# Fitting a helical minibinder to a cupin surface

A tryptophan on a β-strand was the landmark of this site on a cupin domain-containing protein from Novosphingobium. Beside it ran a sheet surface rich in leucine, bordered by loops carrying prolines and phenylalanines.

Target sequence: MAVHVVYARADGHSCLAPVTVRSAPEYGDPPLSTPGWRTLVWDIGPLVDPFHTSKGCGSFQLVLEGALRIRVTGGSLREAIARPGDAFVFVDTQGQGHEASRLEGTPLTALNLRFPPDWDAVRQPFADWPEEAVPFPAPNR

The starting design was a three-helix minibinder of 72 residues: MTLKQGKKLVKLILPALIKAIRIYGADPDALIKNLRKEVKEWKKSMSKKDQKELSKFVEKEIKKFYKELAKQ

Backbone model:
């Protein structure tokens, strides 16, 4: 399972950071409050969702079918691709945002788990969380 | 949506919900309640025979989900 955090820097650029899920028993402590989840199906319309920020407090998105490419404007890692079993943690709620694409017209199916306004619970599962990431909600938005 | 597509989605979604719970500690009962709601919407486009078959399949898979979740 590959997981990337999509986060905002103070300078307004989104970045990608690969992250590692903590070993049991620490994951889910404190537990994330019960968020809404939905299945996202992207099988029609444009192949590219142009640069946009994460809504609300962001989301955990786990790919079930197809491939999701995320491109950012900051850092050395400018794109990442999630395939079935891989995930993104979207927390770039301000700045330039990210571009999302489904590859080669392939339908994309994903689980999307919306985050509550609890930055510590969202980052807690990952030992190597990027320290420069700007917390949600953004101070001036 | 077809019965075959519905069965496929359930088999993809339930392992993903286990991963979400193990990463974030989300409440399994709340996630399953939401799944039942989505399945109810899928059934609206199905024959009564297919609705019954999907319901039987979904409940069997939910039992497996709780068994798997209980393993740690």
């Amino acid at each position: 399972m590959a997981v990337h955090v999509v986060y905002a820097r103070a300078d307004g650029h989104s970045c990608l950071a690969p992250v590692t899920v903590r070993s049991a028993p620490e994951y889910g402590d404190p537990p994330l409050s019960t968020p809404g989840w939905r299945t996202l199906v992207w099988d029609i319309g444009p192949l590219v969702d142009p640069f946009h920020t994460s809504k609300g407090c962001g989301s955990f998105q786990l790919v079930l079918e197809g491939a999701l490419r995320i491109r950012v404007t900051g850092g050395s890692l400018r794109e990442a691709i999630a395939r079935p079993g891989d995930a993104f943690v979207f927390v770039d709620t301000q700045g330039q945002g990210h571009e999302a694409s489904r590859l080669e017209g392939t339908p994309l199916t994903a689980l999307n788990l919306r985050f509550p306004p609890d930055w510590d619970a969202v980052r807690q599962p990952f030992a190597d969380w990027p320290e420069e990431a700007v917390p949600f909600p953004a101070p001036n938005r | 949506m077809t019965l075959k597509q519905g069965k496929k989605l359930v088999k993809l979604i339930l392992p993903a919900l286990i991963k979400a719970i193990r990463i974030y500690g989300a409440d399994p009962d709340a996630l399953i309640k939401n799944l039942r709601k989505e399945v109810k919407e899928w059934k609206k486009s199905m024959s009564k025979k297919d609705q019954k078959e999907l319901s039987k399949f979904v409940e069997k898979e939910i039992k497996k989900f709780y068994k798997e979740l209980a393993k740690q």

Its first helix lay across the site, while its second rested against the tryptophan, target W37. All structures and outcomes described here were computed, so they are plausible predictions that no experiment has checked.

## 1. I13W, Y24V and N34V

Predicted affinity decreased sharply with I13W, Y24V and N34V. Binder Y24, at the end of helix 1, had occupied a pocket formed by target L32, F60, F115, V122, P125 and F126, whereas valine reached only L32 and F60. Binder V34 also lost the asparagine's hydrogen bond to target W37. These losses probably outweighed the new contact between binder W13 and target T39.

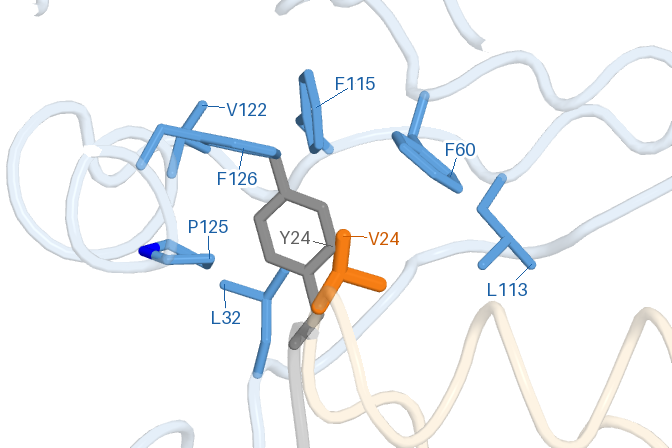
Y24V with target L32, F60, F115 and F126, showing the old side chain in gray, the new one in orange and target residues in blue. These views use one predicted model apiece and draw its polar contacts as dashes; the discussion ignores those that don't recur across predictions.

## 2. V10T, Y24F and K67E

V10T, Y24F and K67E were predicted to be beneficial, and this variant became the current lead. Without the hydroxyl, binder F24 gave up its hydrogen bond and packing with target V122 but kept the other pocket contacts, and binder I23 gained target F126. Positions 10 and 67 made no lasting target contact. The greasy pocket may prefer a plain ring, although Y24F was not tested alone.

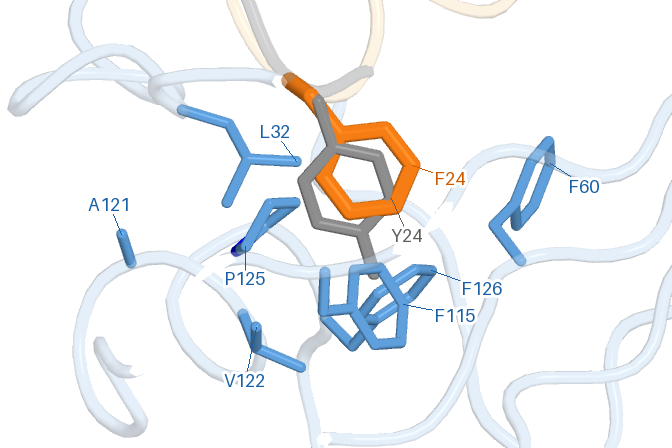
Y24F among target L32, F60, F115, V122 and F126.

## 3. F24H and E38Y

Combining F24H with E38Y was predicted to be very harmful. Histidine touched the same residues as phenylalanine, and binder Y38 added contacts at target W37 and R38, though binder N34 lost a hydrogen bond to W37. The contacts alone hardly explained such a drop. One possibility was the cost of burying a polar imidazole among nonpolar side chains.

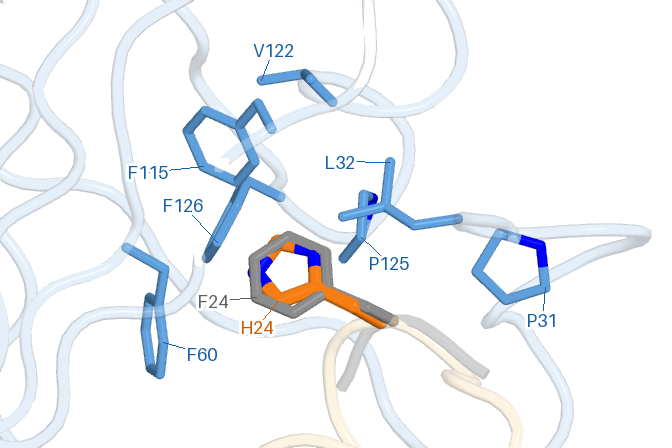
F24H among target L32, F60, F115 and F126.

## 4. K19W and G25Y

With K19W and G25Y, predicted affinity decreased. Binder K19 had lain against target L62 on the sheet, and tryptophan met target M1 instead. In the loop after helix 1, binder Y25 reached target P25 and P31. That extra packing may not have repaid the loss of the sheet contact or of glycine's backbone freedom.

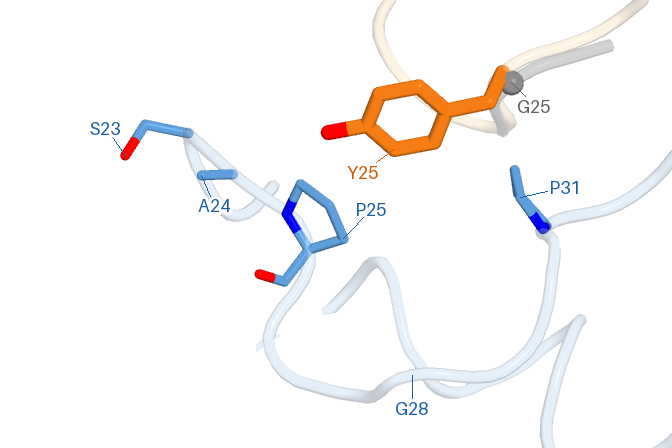
G25Y near target P25, G28 and P31.

## 5. K8E, F24R and N34T

The variant carrying K8E, F24R and N34T was predicted to be strongly deleterious. It could not be placed reliably on the target, so only the old contacts offered clues. Binder K8 had formed a salt bridge with target E65, which glutamate would be expected to repel, and R24 would bring a charge into the hydrophobic pocket.

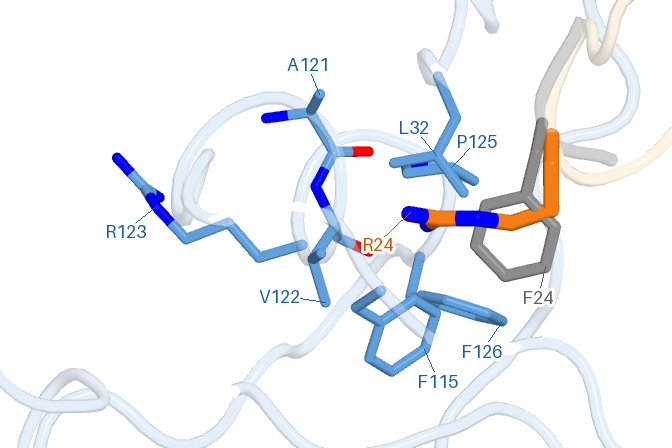
F24R, laid onto the earlier design's pose, with target L32, F115, P125 and F126.

## 6. I13Q, P15N and A16V

I13Q, P15N and A16V brought a large decrease in predicted affinity. Again, no dependable binding arrangement emerged. In the current lead, binder I13 touched target W37 and T39, A16 sat against target L111, and P15 had no regular partner. Added polarity at 13 or crowding at 16 could have unseated the helix.

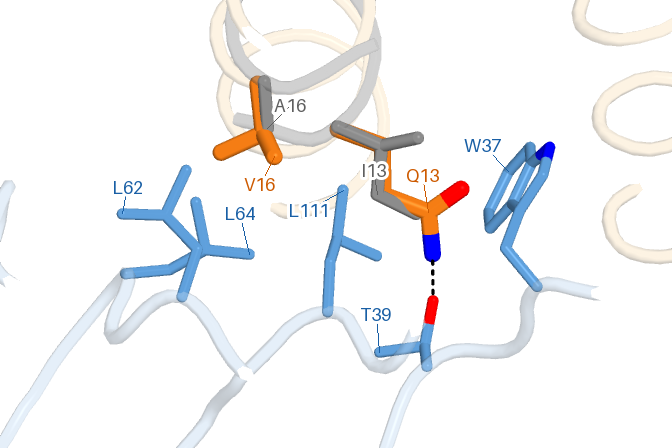
I13Q and A16V with target W37, T39, L64 and L111.

## 7. L12F and A16P

The pair L12F and A16P was predicted to be very harmful. Binder F12 added target T109 to the leucine's partners, while P16 met target L62 and L64 in place of L111. The salt bridge from binder K8 to target E65 disappeared. A second proline directly after binder P15 plausibly distorted helix 1.

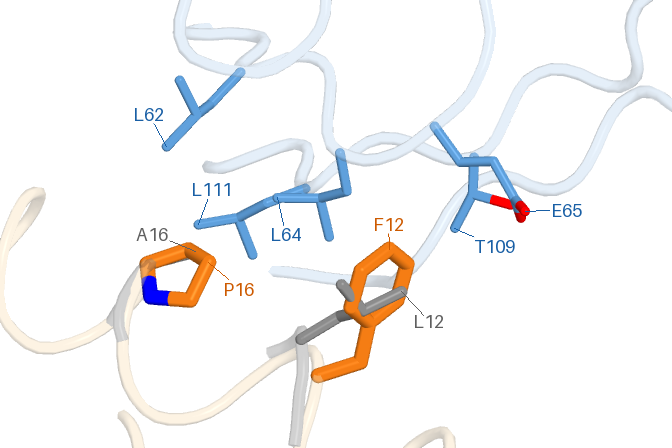
L12F and A16P with target L62, L64, E65, T109 and L111.

## 8. I23G and F24I

Predicted affinity fell steeply after I23G and F24I. Binder I23 had contacted target M1, V21, F60, P125 and F126, a patch that glycine merely grazed. Isoleucine at 24 lost target F115 and L32, including the backbone hydrogen bond to the latter. Together the mutations seemed to strip away much of the hydrophobic anchor.

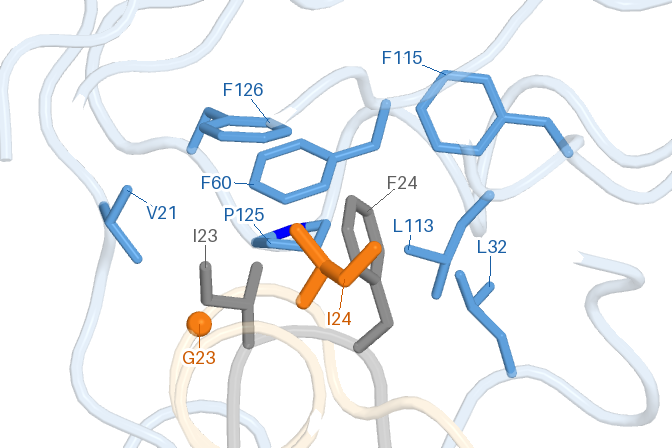
I23G and F24I with target V21, L32, F60 and F115.

## 9. L17W, K19L and F24S

L17W, K19L and F24S were predicted to be highly deleterious. The modelled complex was too uncertain for new contacts to be read. Serine would probably leave most of the F24 pocket empty, and tryptophan might not fit where binder L17 had nestled against target W37 and L111.

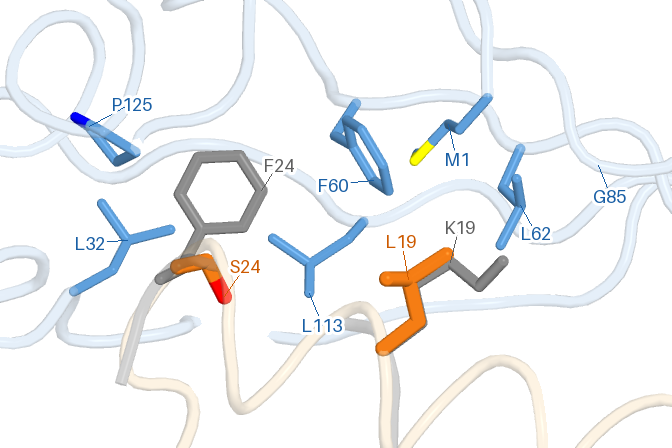
F24S and K19L, superimposed on the earlier design's pose, with target M1, L32, F60 and L62.

## 10. L12K, A26L and K33A

Taken together, L12K, A26L and K33A were predicted to be neutral, and they were not kept. Binder L26 reached from the loop to target L32 and L113. K12 still lay on target L64 but left E65, and binder A16 slipped off target L111. Position 33 stayed clear of the interface. Gains and losses may simply have cancelled.

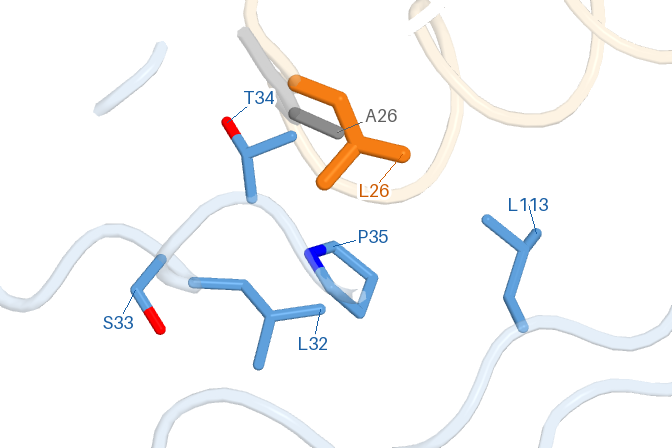
A26L beside target L32, P35 and L113.

## 11. P28S and L35R

P28S and L35R were predicted to be harmless but offered no advantage, so the current lead stood. Binder R35 leaned on target W37 as leucine had, and position 28 had no lasting partner. Arginine can lie along an indole ring with its charge still near water, which may explain the tolerance.

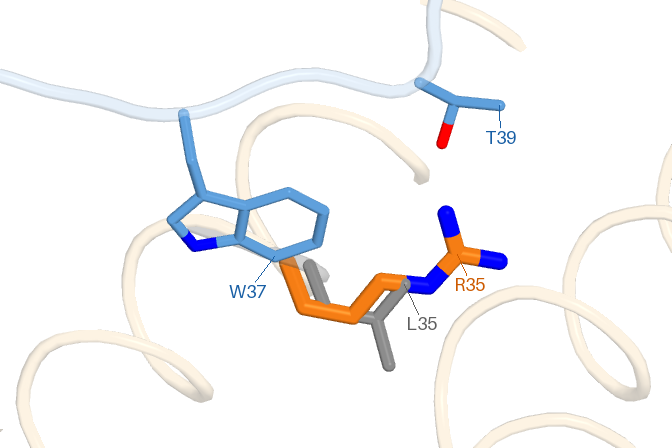
L35R beside target W37 and T39.

## 12. I13T, I23F and F24I

A large decrease in predicted affinity followed I13T, I23F and F24I. Binder F23 kept target M1 and V21 but lost F60, P125 and F126, while I24 no longer reached target F115. Binder T13 gained a hydrogen bond to target T39. Swapping the residues at 23 and 24 preserved their combined hydrophobicity, so the lost packing suggested that shape mattered too.

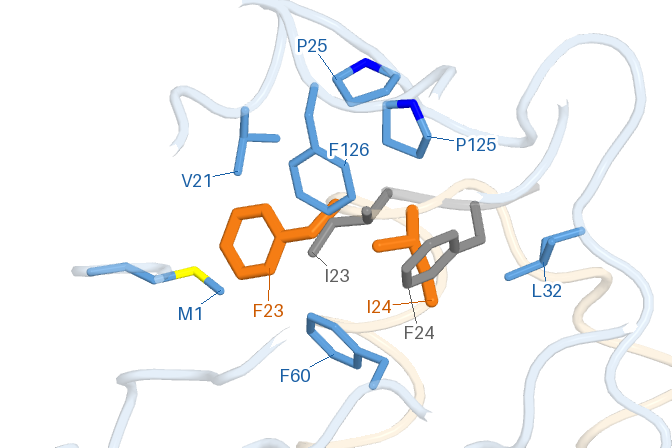
I23F and F24I with target M1, V21, L32, F60 and F126.

## 13. A20I and K56A

Predicted affinity increased with A20I and K56A, and both were carried into the current lead. Binder A20 had only brushed target L113, whereas isoleucine settled against F60, L111 and L113. Hydrogen bonds appeared from binder I23 to target Y27 and from binder E38 to target T39, although some contacts elsewhere lapsed. Position 56, on helix 3, lay outside the interface, so filling a hydrophobic gap at 20 was the likelier cause.

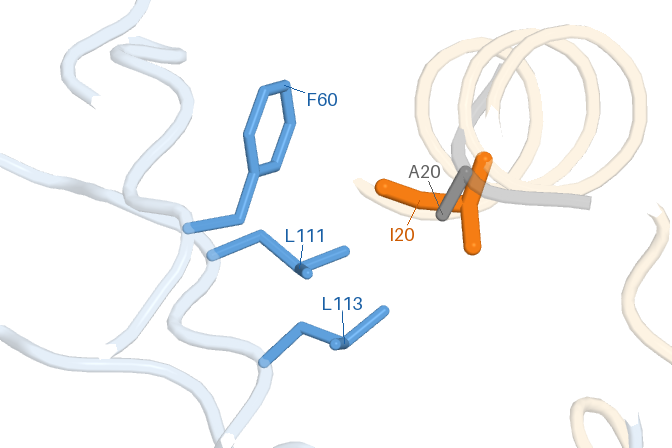
A20I with target F60, L111 and L113.

## 14. L12A, F24Y and E38R

The set L12A, F24Y and E38R was predicted to be strongly deleterious. Binder Y24 recovered its hydrogen bond to the backbone of target V122, but A12 scarcely reached target L64, and R38 lost the glutamate's hydrogen bonds to target T39. Since tyrosine had fitted the pocket in the starting design, the other two mutations probably shared the cost.

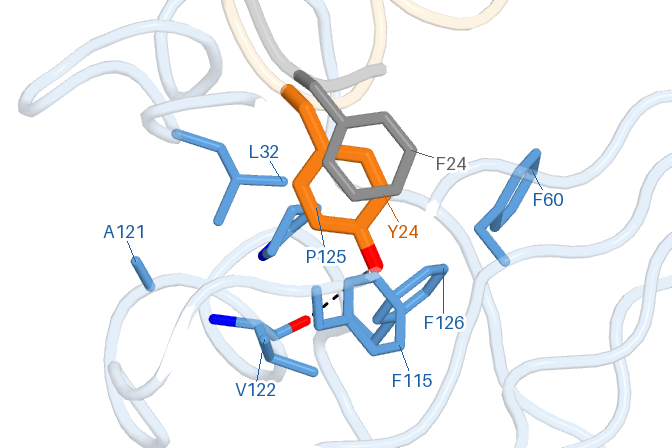
F24Y among target L32, F60, F115, V122 and F126.

## 15. L12Y, L17W and L35M

L12Y, L17W and L35M decreased predicted affinity greatly. Each new side chain kept its predecessor's partners, with binder W17 still on target W37 and L111. Farther along the helix, however, binder I20 lost target L113 and binder I23 lost target F60. The larger rings may have propped helix 1 away from the sheet.

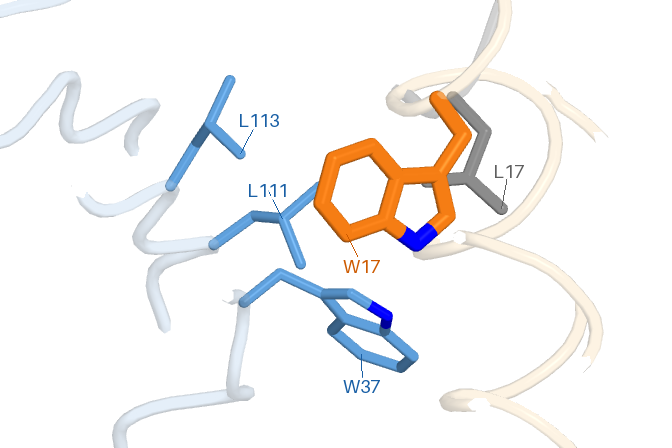
L17W with target W37, L111 and L113.

## 16. I23D and N34L

Introducing I23D and N34L was predicted to be very harmful. Binder D23 retained only target V21, and its neighbours also lost ground, I20 leaving target F60 and L111, and F24 leaving target F115. Binder L34 could not replace the hydrogen bond to the backbone of target W37. A carboxylate on this nonpolar patch likely unsettled the whole cluster.

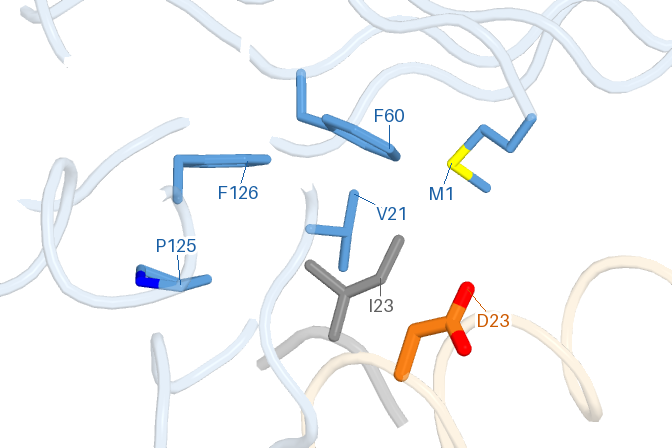
I23D with target M1, V21, F60 and F126.

## 17. K19L, F24M and L31Y

For K19L, F24M and L31Y, the prediction was a steep decrease in affinity. Binder L19 lay more closely against target M1 and L62, and Y31 exchanged packing on target P35 for W37. Methionine at 24 missed target L113 and F115, suggesting that a flexible chain filled the pocket less completely than a flat ring.

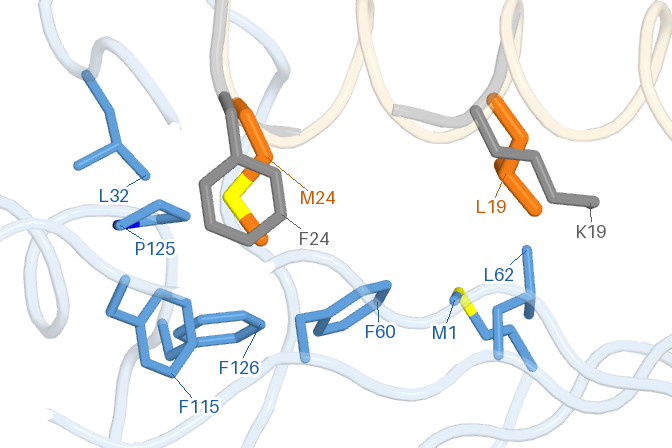
F24M and K19L with target M1, L32, F60, L62 and F115.

## 18. I13M, F24H and L31N

I13M, F24H and L31N were predicted to be highly deleterious. Binder H24 lost target F115 and P125, and N31 hydrogen-bonded to target W37 but left P35. Binder M13 added target T39, while L35 came off W37. Both variants with histidine at 24 fared badly, consistent with a pocket that disfavors imidazole, though neither isolated it.

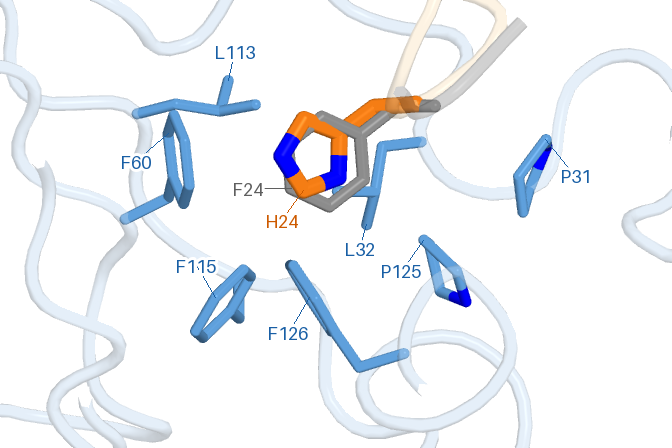
F24H among target L32, F60, L113, F115 and F126.

## 19. A16L, A26S and E38G

Predicted affinity dropped markedly with A16L, A26S and E38G. Binder L16 engaged target L62, L64 and L111, which alanine had only skimmed. Meanwhile S26 lost target P35, and G38 gave up target R38 and T39. Those losses, glycine's tendency to weaken helices, or crowding at 16 could each have contributed.

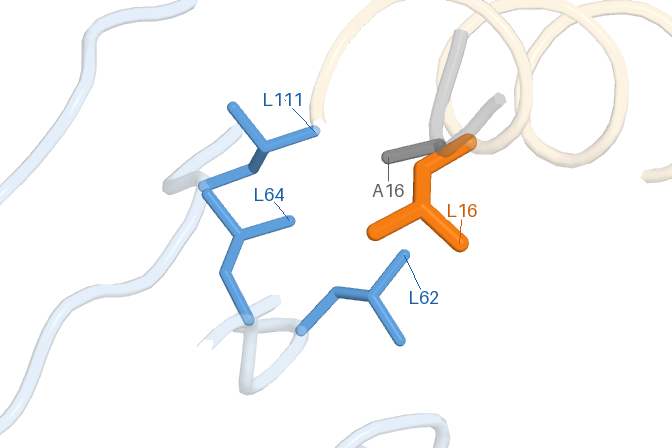
A16L with target L62, L64 and L111.

## The best design and what the target favors

Variant 13 was the best overall, carrying V10T, A20I, Y24F, K56A and K67E. Its predicted affinity was far above that of the starting design, and its interface was modelled with confidence.

Final sequence: MTLKQGKKLTKLILPALIKIIRIFGADPDALIKNLRKEVKEWKKSMSKKDQKELSAFVEKEIKKFYEELAKQ

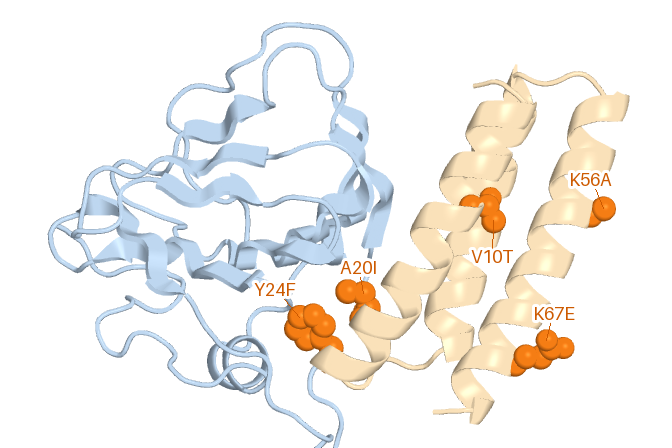
The final complex, with the target in pale blue, the binder in pale orange and side chains that differ from the start as orange spheres.

The predictions favored a closely fitted hydrophobic cluster at the end of binder helix 1. It comprised phenylalanine at 24 in the pocket of target L32, F60, F115 and F126, isoleucine at 23 against target M1, V21 and F60, and isoleucine at 20 over target L111 and L113. Around target W37, the best design kept aliphatic residues at binder 13, 17 and 35, with hydrogen bonds from binder N34 and the L31 backbone. Arginine at 35 was tolerated. At the edges, binder K8 paired with target E65, and binder E38 hydrogen-bonded to target T39.

The predictions disfavored variants with small, charged or non-aromatic residues or histidine at 24, with glycine, aspartate or phenylalanine at 23, with tryptophan at 13 or 17, or with valine, leucine or proline replacing alanine at 16. Because mutations always came in groups, each preference remains an inference. The pattern pointed toward filling nonpolar gaps with side chains of matching shape while preserving the polar contacts around them.